# Mutating a nanobody against a winged helix-turn-helix protein

Our target is a winged helix-turn-helix domain-containing protein from Bacteroidota, possibly just one domain of it. The site is largely helical, with exposed hydrophobic side chains, a glutamate among them and a loop alongside.

Here is the target: MREFIARVRVIFRRNEEKARYSSPQSAQIIIAGLEIDVDKRKVMLRGERIELSPREFELIVLLASNPCRSYSRKQLLSLVWGYDFEGYEHTVNTRINRLRGKIETDVSSPTFILTTWGIGYRFNEEL

And here is our starting binder, a nanobody: QVQLQESGGGLVQAGGSLRLSCAASGNIVHLLYLGWYRQAPGKEREFVAAISLTGITNYADSVKGRFTISRDNAKNTVYLQMNSLKPEDTAVYYCASGGNLYWGQGTQVTVSS

Here is the predicted structure of the unmutated complex.
């Protein structure tokens, strides 16, 4: 097996600006052909614009911003919806499924948004 | 690693208006959902209003129609426009991030009769 793996490039606010700049730069996340422009609320996948609902966009920004972390459904509700809602966890599953339907080539074998069984969801750190 | 700094509080007569601001900075995962809580003397802290990164808002029933939350994502600043203020709106108002992990120091709003 040889490596023709899609190249992951993650671009955040530059570390070289830590010391001196107040930065006007938009946050951009670029991973495996997925490009997220937070300020413009724009998502591109392999050069094509993908239209996400507000909640789908917020979920992908959250997940892709910290790919090494799994989030429980309660954490996602709190971080994205701002609620400590008991019993609303199914809303997260619905939104994840819709998001996967828009960005995954095969929703039964997702590569961007993974399930961490027993915990919740994460963005794939190995892209 | 979030900093939240409130401003705009003060003393106002009933029926008047104030605009609160919350300047936010830090890791974007905690800036997706920002909001306001308030605490009156001797009472528990209560939810007032919140806004998501894309502008989805929620309001407590007690402030609907009188308060408007907005945000400027370029400045990472959230605003609470408070109109038709009543004495029962008197409280310390706190800016908070999603997950309730980060809170500002609070700004006092006092509404006189």
């Amino acid at each position: 097996m040889r490596e023709f793996i899609a190249r992951v490039r993650v671009i955040f606010r530059r570390n070289e600006e830590k010391a001196r700049y107040s930065s006007p730069q938009s946050a951009q996340i670029i991973i495996a052909g997925l490009e997220i422009d937070v300020d413009k609320r724009k998502v591109m996948l392999r050069g094509e614009r993908i239209e996400l609902s507000p909640r789908e966009f917020e979920l992908i920004v959250l997940l892709a911003s910290n790919p090494c972390r799994s989030y429980s459904r309660k954490q996602l509700l709190s971080l994205v919806w701002g609620y400590d809602f008991e019993g609303y966890e199914h809303t997260v599953n619905t939104r994840i499924n819709r998001l996967r339907g828009k960005i995954e080539t095969d929703v039964s074998s997702p590569t961007f948004i993974l399930t961490t069984w027993g915990i919740g969801y994460r963005f794939n750190e190995e892209l | 690693q979030v900093q939240l700094q409130e401003s705009g509080g003060g003393l106002v007569q009933a029926g008047g208006s104030l605009r609160l601001s919350c300047a936010a900075s830090g890791n974007i995962v905690h800036l997706l959902y920002l909001g306001w809580y308030r605490q009156a003397p001797g009472k528990e802290r209560e939810f007032v209003a919140a806004i998501s990164l894309t502008g989805i808002t929620n309001y407590a029933d007690s402030v609907k129609g009188r308060f408007t939350i907005s945000r400027d994502n370029a400045k990472n600043t959230v605003y609470l426009q408070m109109n038709s203020l009543k004495p029962e709106d008197t409280a310390v108002y706190y800016c908070a991030s999603g997950g309730n992990l980060y809170w500002g120091q609070g700004t006092q709003v006092t509404v006189s009769s």

Numbering runs sequentially along each chain, without an antibody scheme. Every structure and binding effect we discuss comes from computation, and none has been measured.

## T54Q

We begin in the binder's CDR2, replacing Thr54 with glutamine. The threonine rests against the target's Arg41, Pro54 and Glu58, and hydrogen bonds to Glu58 through both backbone and side chain. The verdict on predicted affinity: sharply down. No reliable pose emerges, perhaps because glutamine holds its polar group too far out to replace the hydroxyl.

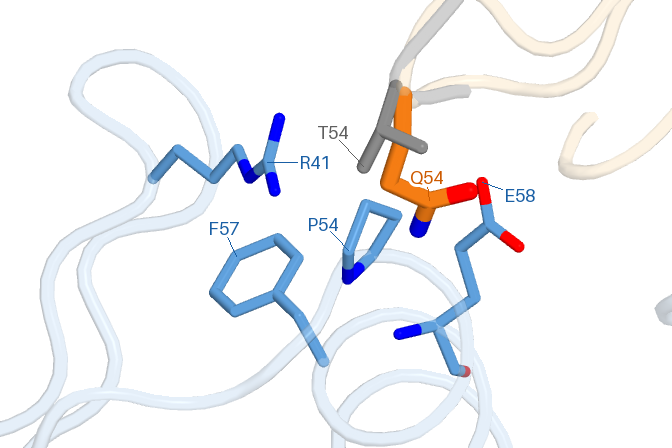
T54Q on the earlier pose, with the old side chain gray, the new one orange, and target Arg41, Pro54 and Glu58 blue. In every panel, a dashed line is a polar contact in that particular model; the text goes by what most predictions agree on, which may be fewer bonds.

## T54W

Now the same threonine, the partner of target Glu58, becomes tryptophan. The predicted effect on binding is strongly negative. This variant cannot be placed with confidence; a bulky ring probably crowds the site while sacrificing the hydroxyl's bond.

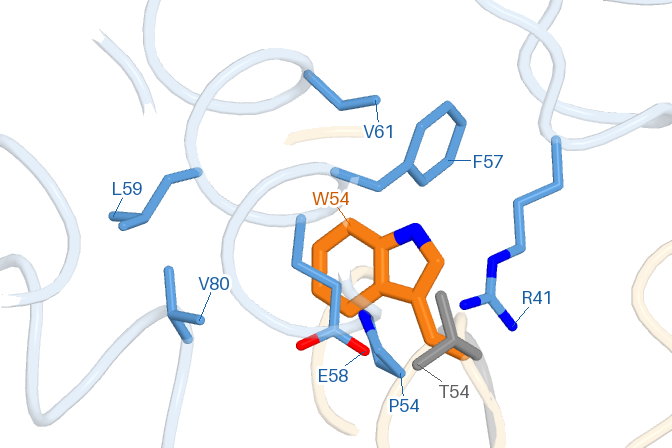
T54W overlaid on the earlier pose, among target Arg41, Pro54, Phe57 and Glu58.

## L32P

In CDR1, we put proline in place of Leu32, which lies against target Leu62. The modelled complex is held far less tightly than the starting one, and its geometry is uncertain. Proline shortens the hydrophobic reach and constrains the backbone, and either could be responsible.

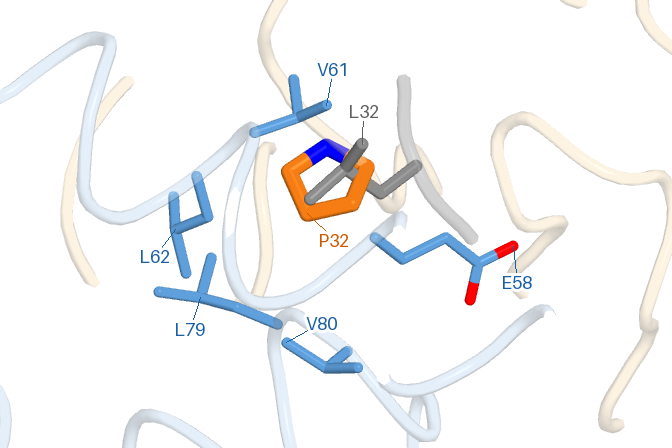
L32P beside target Val61, Leu62 and Val80.

## L32Y

What about offering target Leu62 a tyrosine instead of that leucine? If L32Y is made, binding is likely to be much poorer. We have no dependable pose, but a long ring with a polar tip may fit badly among the target's aliphatic side chains.

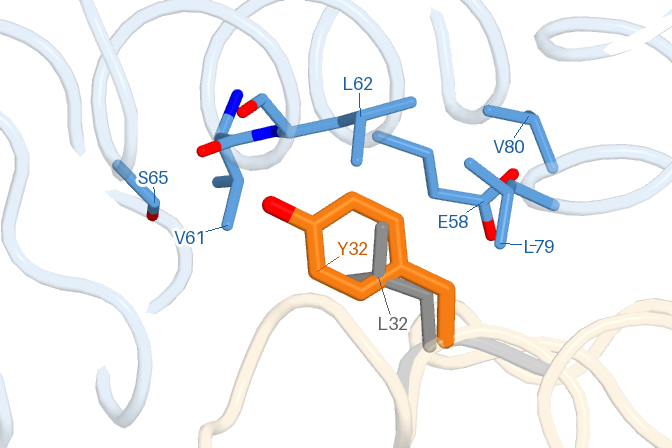
L32Y on the earlier pose, near target Leu62, Ser65 and Leu79.

## L53N and G99S

This variant changes the binder's Leu53, which touches target Val38, and Gly99 in CDR3, whose backbone hydrogen bonds to target Ser78. Following these mutations, the nanobody is expected to bind far less tightly. Its placement is unresolved. Asparagine may spoil a hydrophobic contact, though we cannot separate that from the serine's effect.

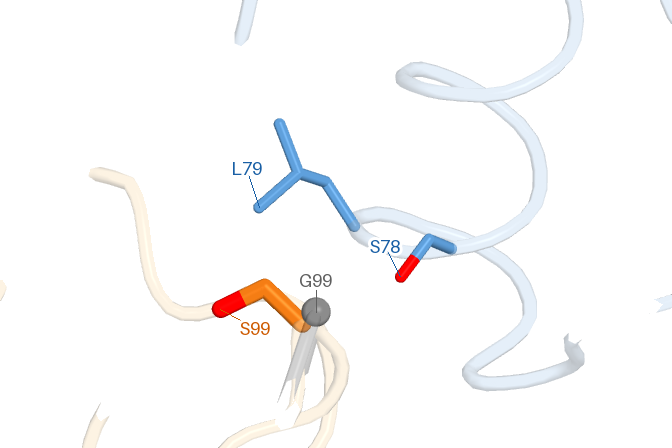
G99S overlaid on the earlier pose, with target Ser78 and Leu79.

## T54S

Back at Thr54, beside target Pro54 and Glu58, serine keeps the hydroxyl and drops the methyl group. This variant is predicted to be less able to bind. The loss is milder than with glutamine or tryptophan, although the pose is again uncertain. Together, these results suggest that both threonine's hydroxyl and its compact, branched shape matter.

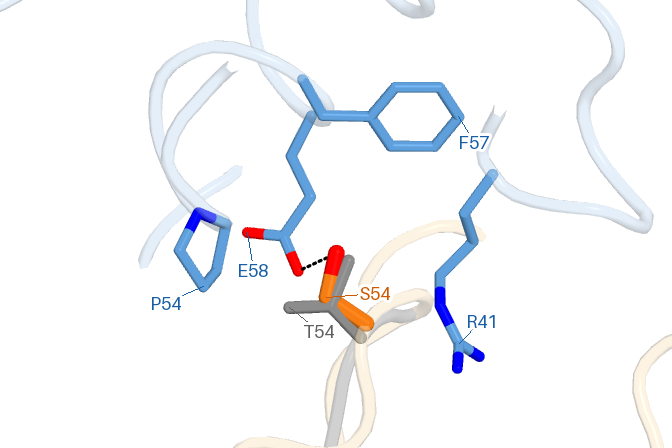
T54S with target Arg41, Pro54, Phe57 and Glu58.

## S52W and N58W

Next, tryptophans replace the binder's Ser52, which hydrogen bonds to target Glu58, and its Asn58, which grazes target Tyr83. The call on computed affinity: far down. No convincing arrangement appears. Lost hydrogen bonding and added bulk are plausible causes, but neither mutation is tested alone.

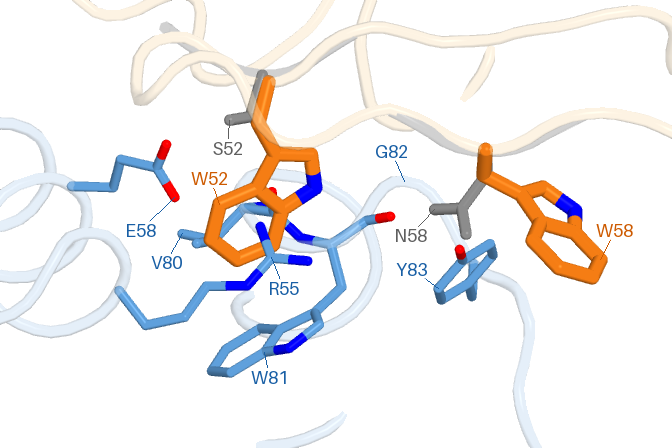
S52W and N58W on the earlier pose, near target Arg55, Glu58, Trp81 and Tyr83.

## Y33R

Still working from the starting design, we put arginine in place of CDR1's Tyr33, which leans on target Trp81 and Gly82. The effect on predicted binding is positive, making this the best design so far.

Arg33 keeps that packing and adds a hydrogen bond to the backbone of Trp81. The pose shifts, and the binder's Gly99 loses its bond to target Ser78. Arginine probably suits this spot because its flexible stem can pack while its tip donates hydrogen bonds.

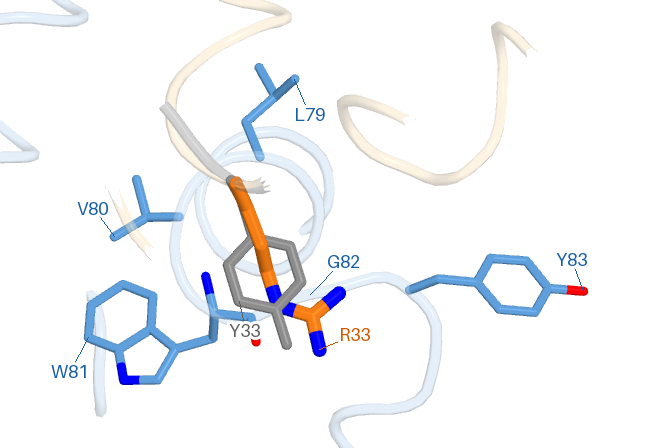
Y33R beside target Trp81, Gly82 and Tyr83.

## I28T

With Y33R carried forward, we change the binder's Ile28 to threonine. In this pose the isoleucine only brushes target Val61 and Ser65. The resulting complex is predicted to be less tight than the best design so far. Thr28 retains just a light touch on Val61. Hydrophobic bulk may help here, though such faint contacts explain little.

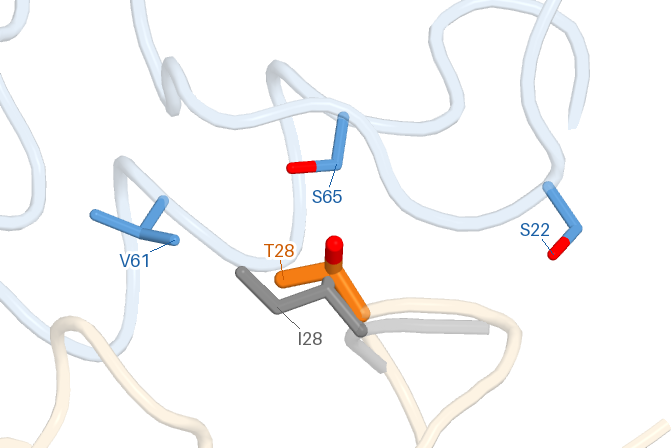
I28T near target Ser22, Val61 and Ser65.

## S52N

Now we exchange Ser52, a hydrogen-bond partner of target Glu58, for asparagine. With this mutation, binding is likely to be far poorer. The variant has no trustworthy pose. Polarity alone seems insufficient: the glutamate may need a donor at serine's short reach.

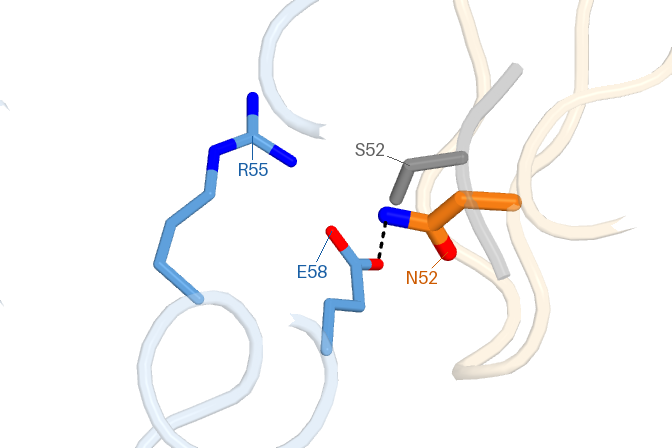
S52N with target Arg55 and Glu58.

## I28L and S52F

Here Ile28, lightly touching target Val61 and Ser65, becomes leucine, while Ser52, bonded to target Glu58, becomes phenylalanine. After both changes, we expect the binder to hold the target much more weakly. Its position is unclear. Phenylalanine is the likelier culprit, given the other Ser52 replacements, but the leucine may contribute.

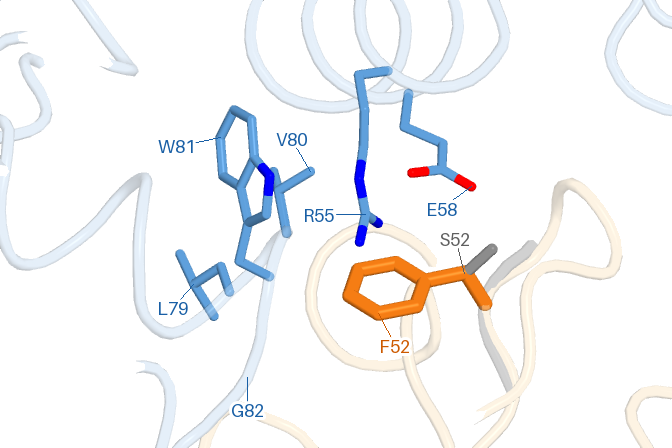
S52F overlaid on the earlier pose, among target Arg55, Glu58, Val80 and Trp81.

## L32F and L53E

We next change the binder's Leu32, which meets target Leu62, and Leu53, which meets target Val38 and Val61. This variant is predicted to leave the nanobody far less able to bind. Without a reliable pose, we can only infer that the ring is awkward, that a negative charge is unwelcome near the target's valines and Glu58, or both.

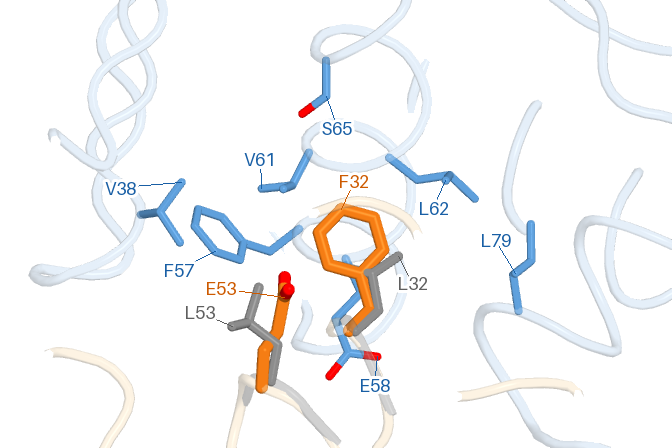
L32F and L53E on the earlier pose, with target Val38, Glu58, Val61 and Leu62.

## G99A and N100L

Turning to CDR3, alanine replaces Gly99, now just skimming target Ser78 and Tyr83, and leucine replaces Asn100, which rests on Tyr83. The verdict on predicted affinity: up. Both mutations join Y33R in the best design so far.

The pose shifts, with Ala99 against target Phe12 and Ser78, and Leu100 against Tyr83. The binder's Gly98 gains a backbone-to-backbone hydrogen bond with Tyr83, and its Leu101 reaches target Val8 and Arg9. A more hydrophobic loop seems to seat better along the target's first helix, but the credit belongs to the pair.

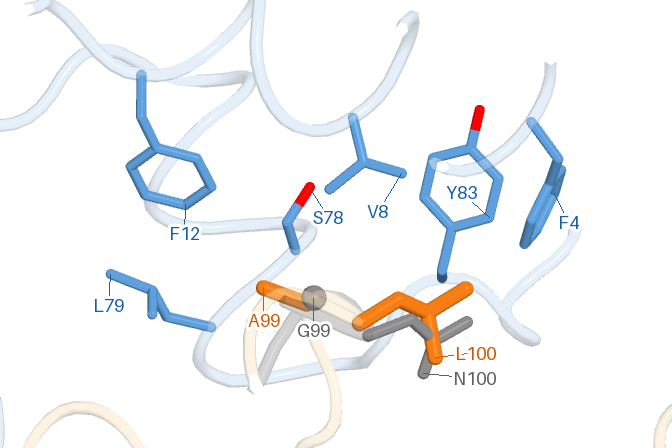
G99A and N100L, with the old binder laid onto the new pose, near target Phe12, Ser78 and Tyr83.

## H30F and L100G

Now the binder's His30, in glancing contact with target Glu16 and Leu79, becomes phenylalanine, and Leu100, lying on target Tyr83, becomes glycine. The computed effect on binding is negative.

Phe30 finds no lasting partner, and Gly100 only grazes target Ile5. As the binder moves, Ile56 leaves target Pro54, Ala99 leaves target Phe12, and Gly98 loses its bond to Tyr83. Glycine may loosen CDR3, though H30F could share the blame.

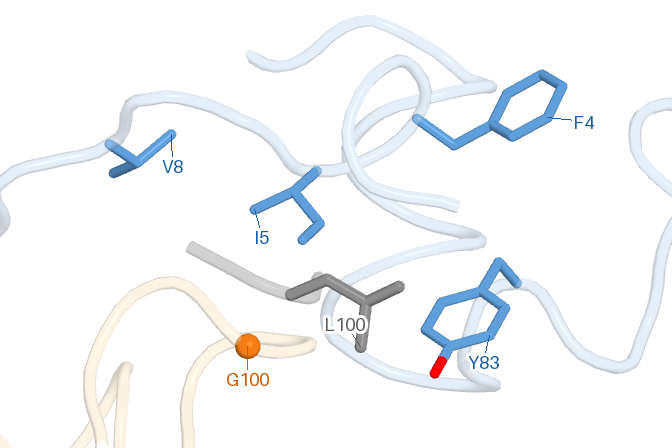
L100G with target Phe4, Ile5, Val8 and Tyr83.

## Y102H

The binder's Tyr102 has no consistent contact with the target, and we change it to histidine. This complex is modelled as less tight than the best design so far.

His102 makes no stable contact either, yet the pose shifts. Ile28 gains packing on target Phe12 while Ala99 loses it, Arg33 loses a salt bridge to target Asp84, and Gly98's bond to target Tyr83 disappears. Direct contacts at position 102 do not explain this; perhaps tyrosine supports the loop's shape.

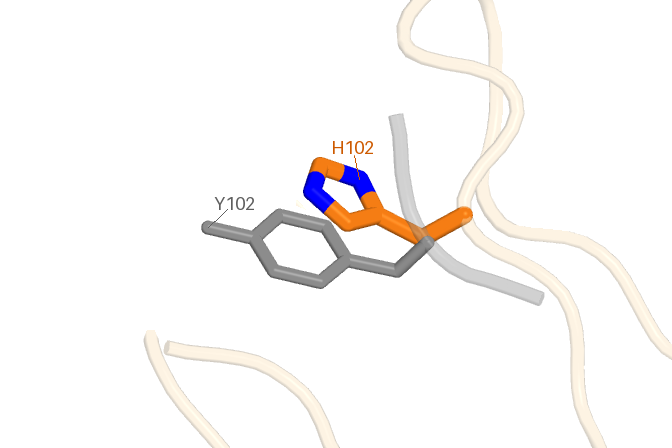
Y102H, with the old binder laid onto the new pose and no target residue close enough to draw.

## L32I

We return to Leu32, against target Leu62, and substitute its isomer isoleucine. If L32I is made, binding is likely to be better, so we keep it. Ile32 still touches Leu62 and also meets target Glu58 and Val80. Branching nearer the backbone apparently fills this space in a way that proline and aromatic rings do not.

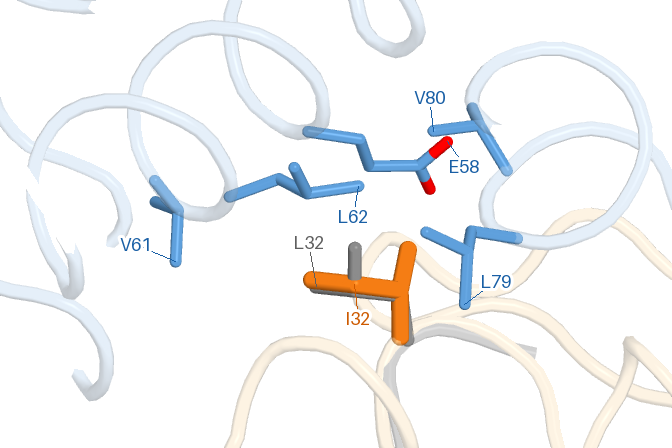
L32I among target Glu58, Leu62 and Val80.

## L32I, Y33R, G99A and N100L together

Our best design overall carries these four mutations. It is predicted to bind far better than the start, with a confidently modelled interface.

Here is its sequence: QVQLQESGGGLVQAGGSLRLSCAASGNIVHLIRLGWYRQAPGKEREFVAAISLTGITNYADSVKGRFTISRDNAKNTVYLQMNSLKPEDTAVYYCASGALLYWGQGTQVTVSS

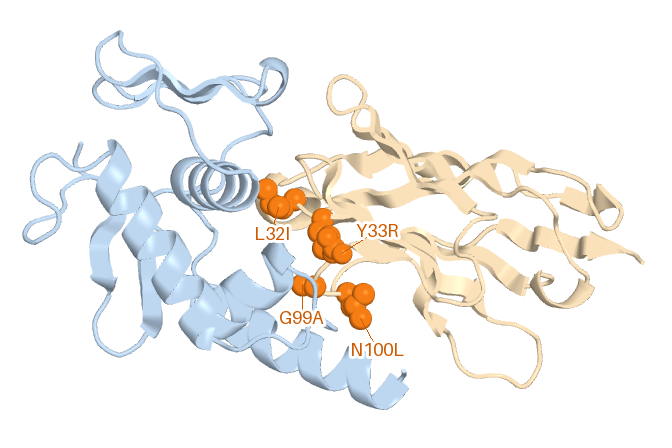
The whole final complex, with the target pale blue, the binder pale orange and the mutated side chains as orange spheres.

So what does this target want? Around its Glu58, the predictions favor small hydroxyl side chains, the binder's Ser52 and Thr54. Across its Val38, Val61, Leu62 and Val80, they favor aliphatic packing from Ile28, Val29, Ile32 and Leu53. At the backbone of its Trp81, they prefer Arg33 to tyrosine, even though that arginine ends up near the like-charged target Arg55.

In CDR3, they favor a hydrophobic run of Ala99, Leu100 and Leu101 against the target's Phe4, Val8, Phe12 and Tyr83, with Gly98 bonding to Tyr83's backbone.

They argue against enlarging binder positions 52 or 54, trimming Thr54 to serine, putting proline or an aromatic ring at 32, or placing threonine at 28. From paired mutations only, they also caution against a polar residue at 53 and glycine at 100. And they favor keeping Tyr102, which appears to matter without steadily touching the target.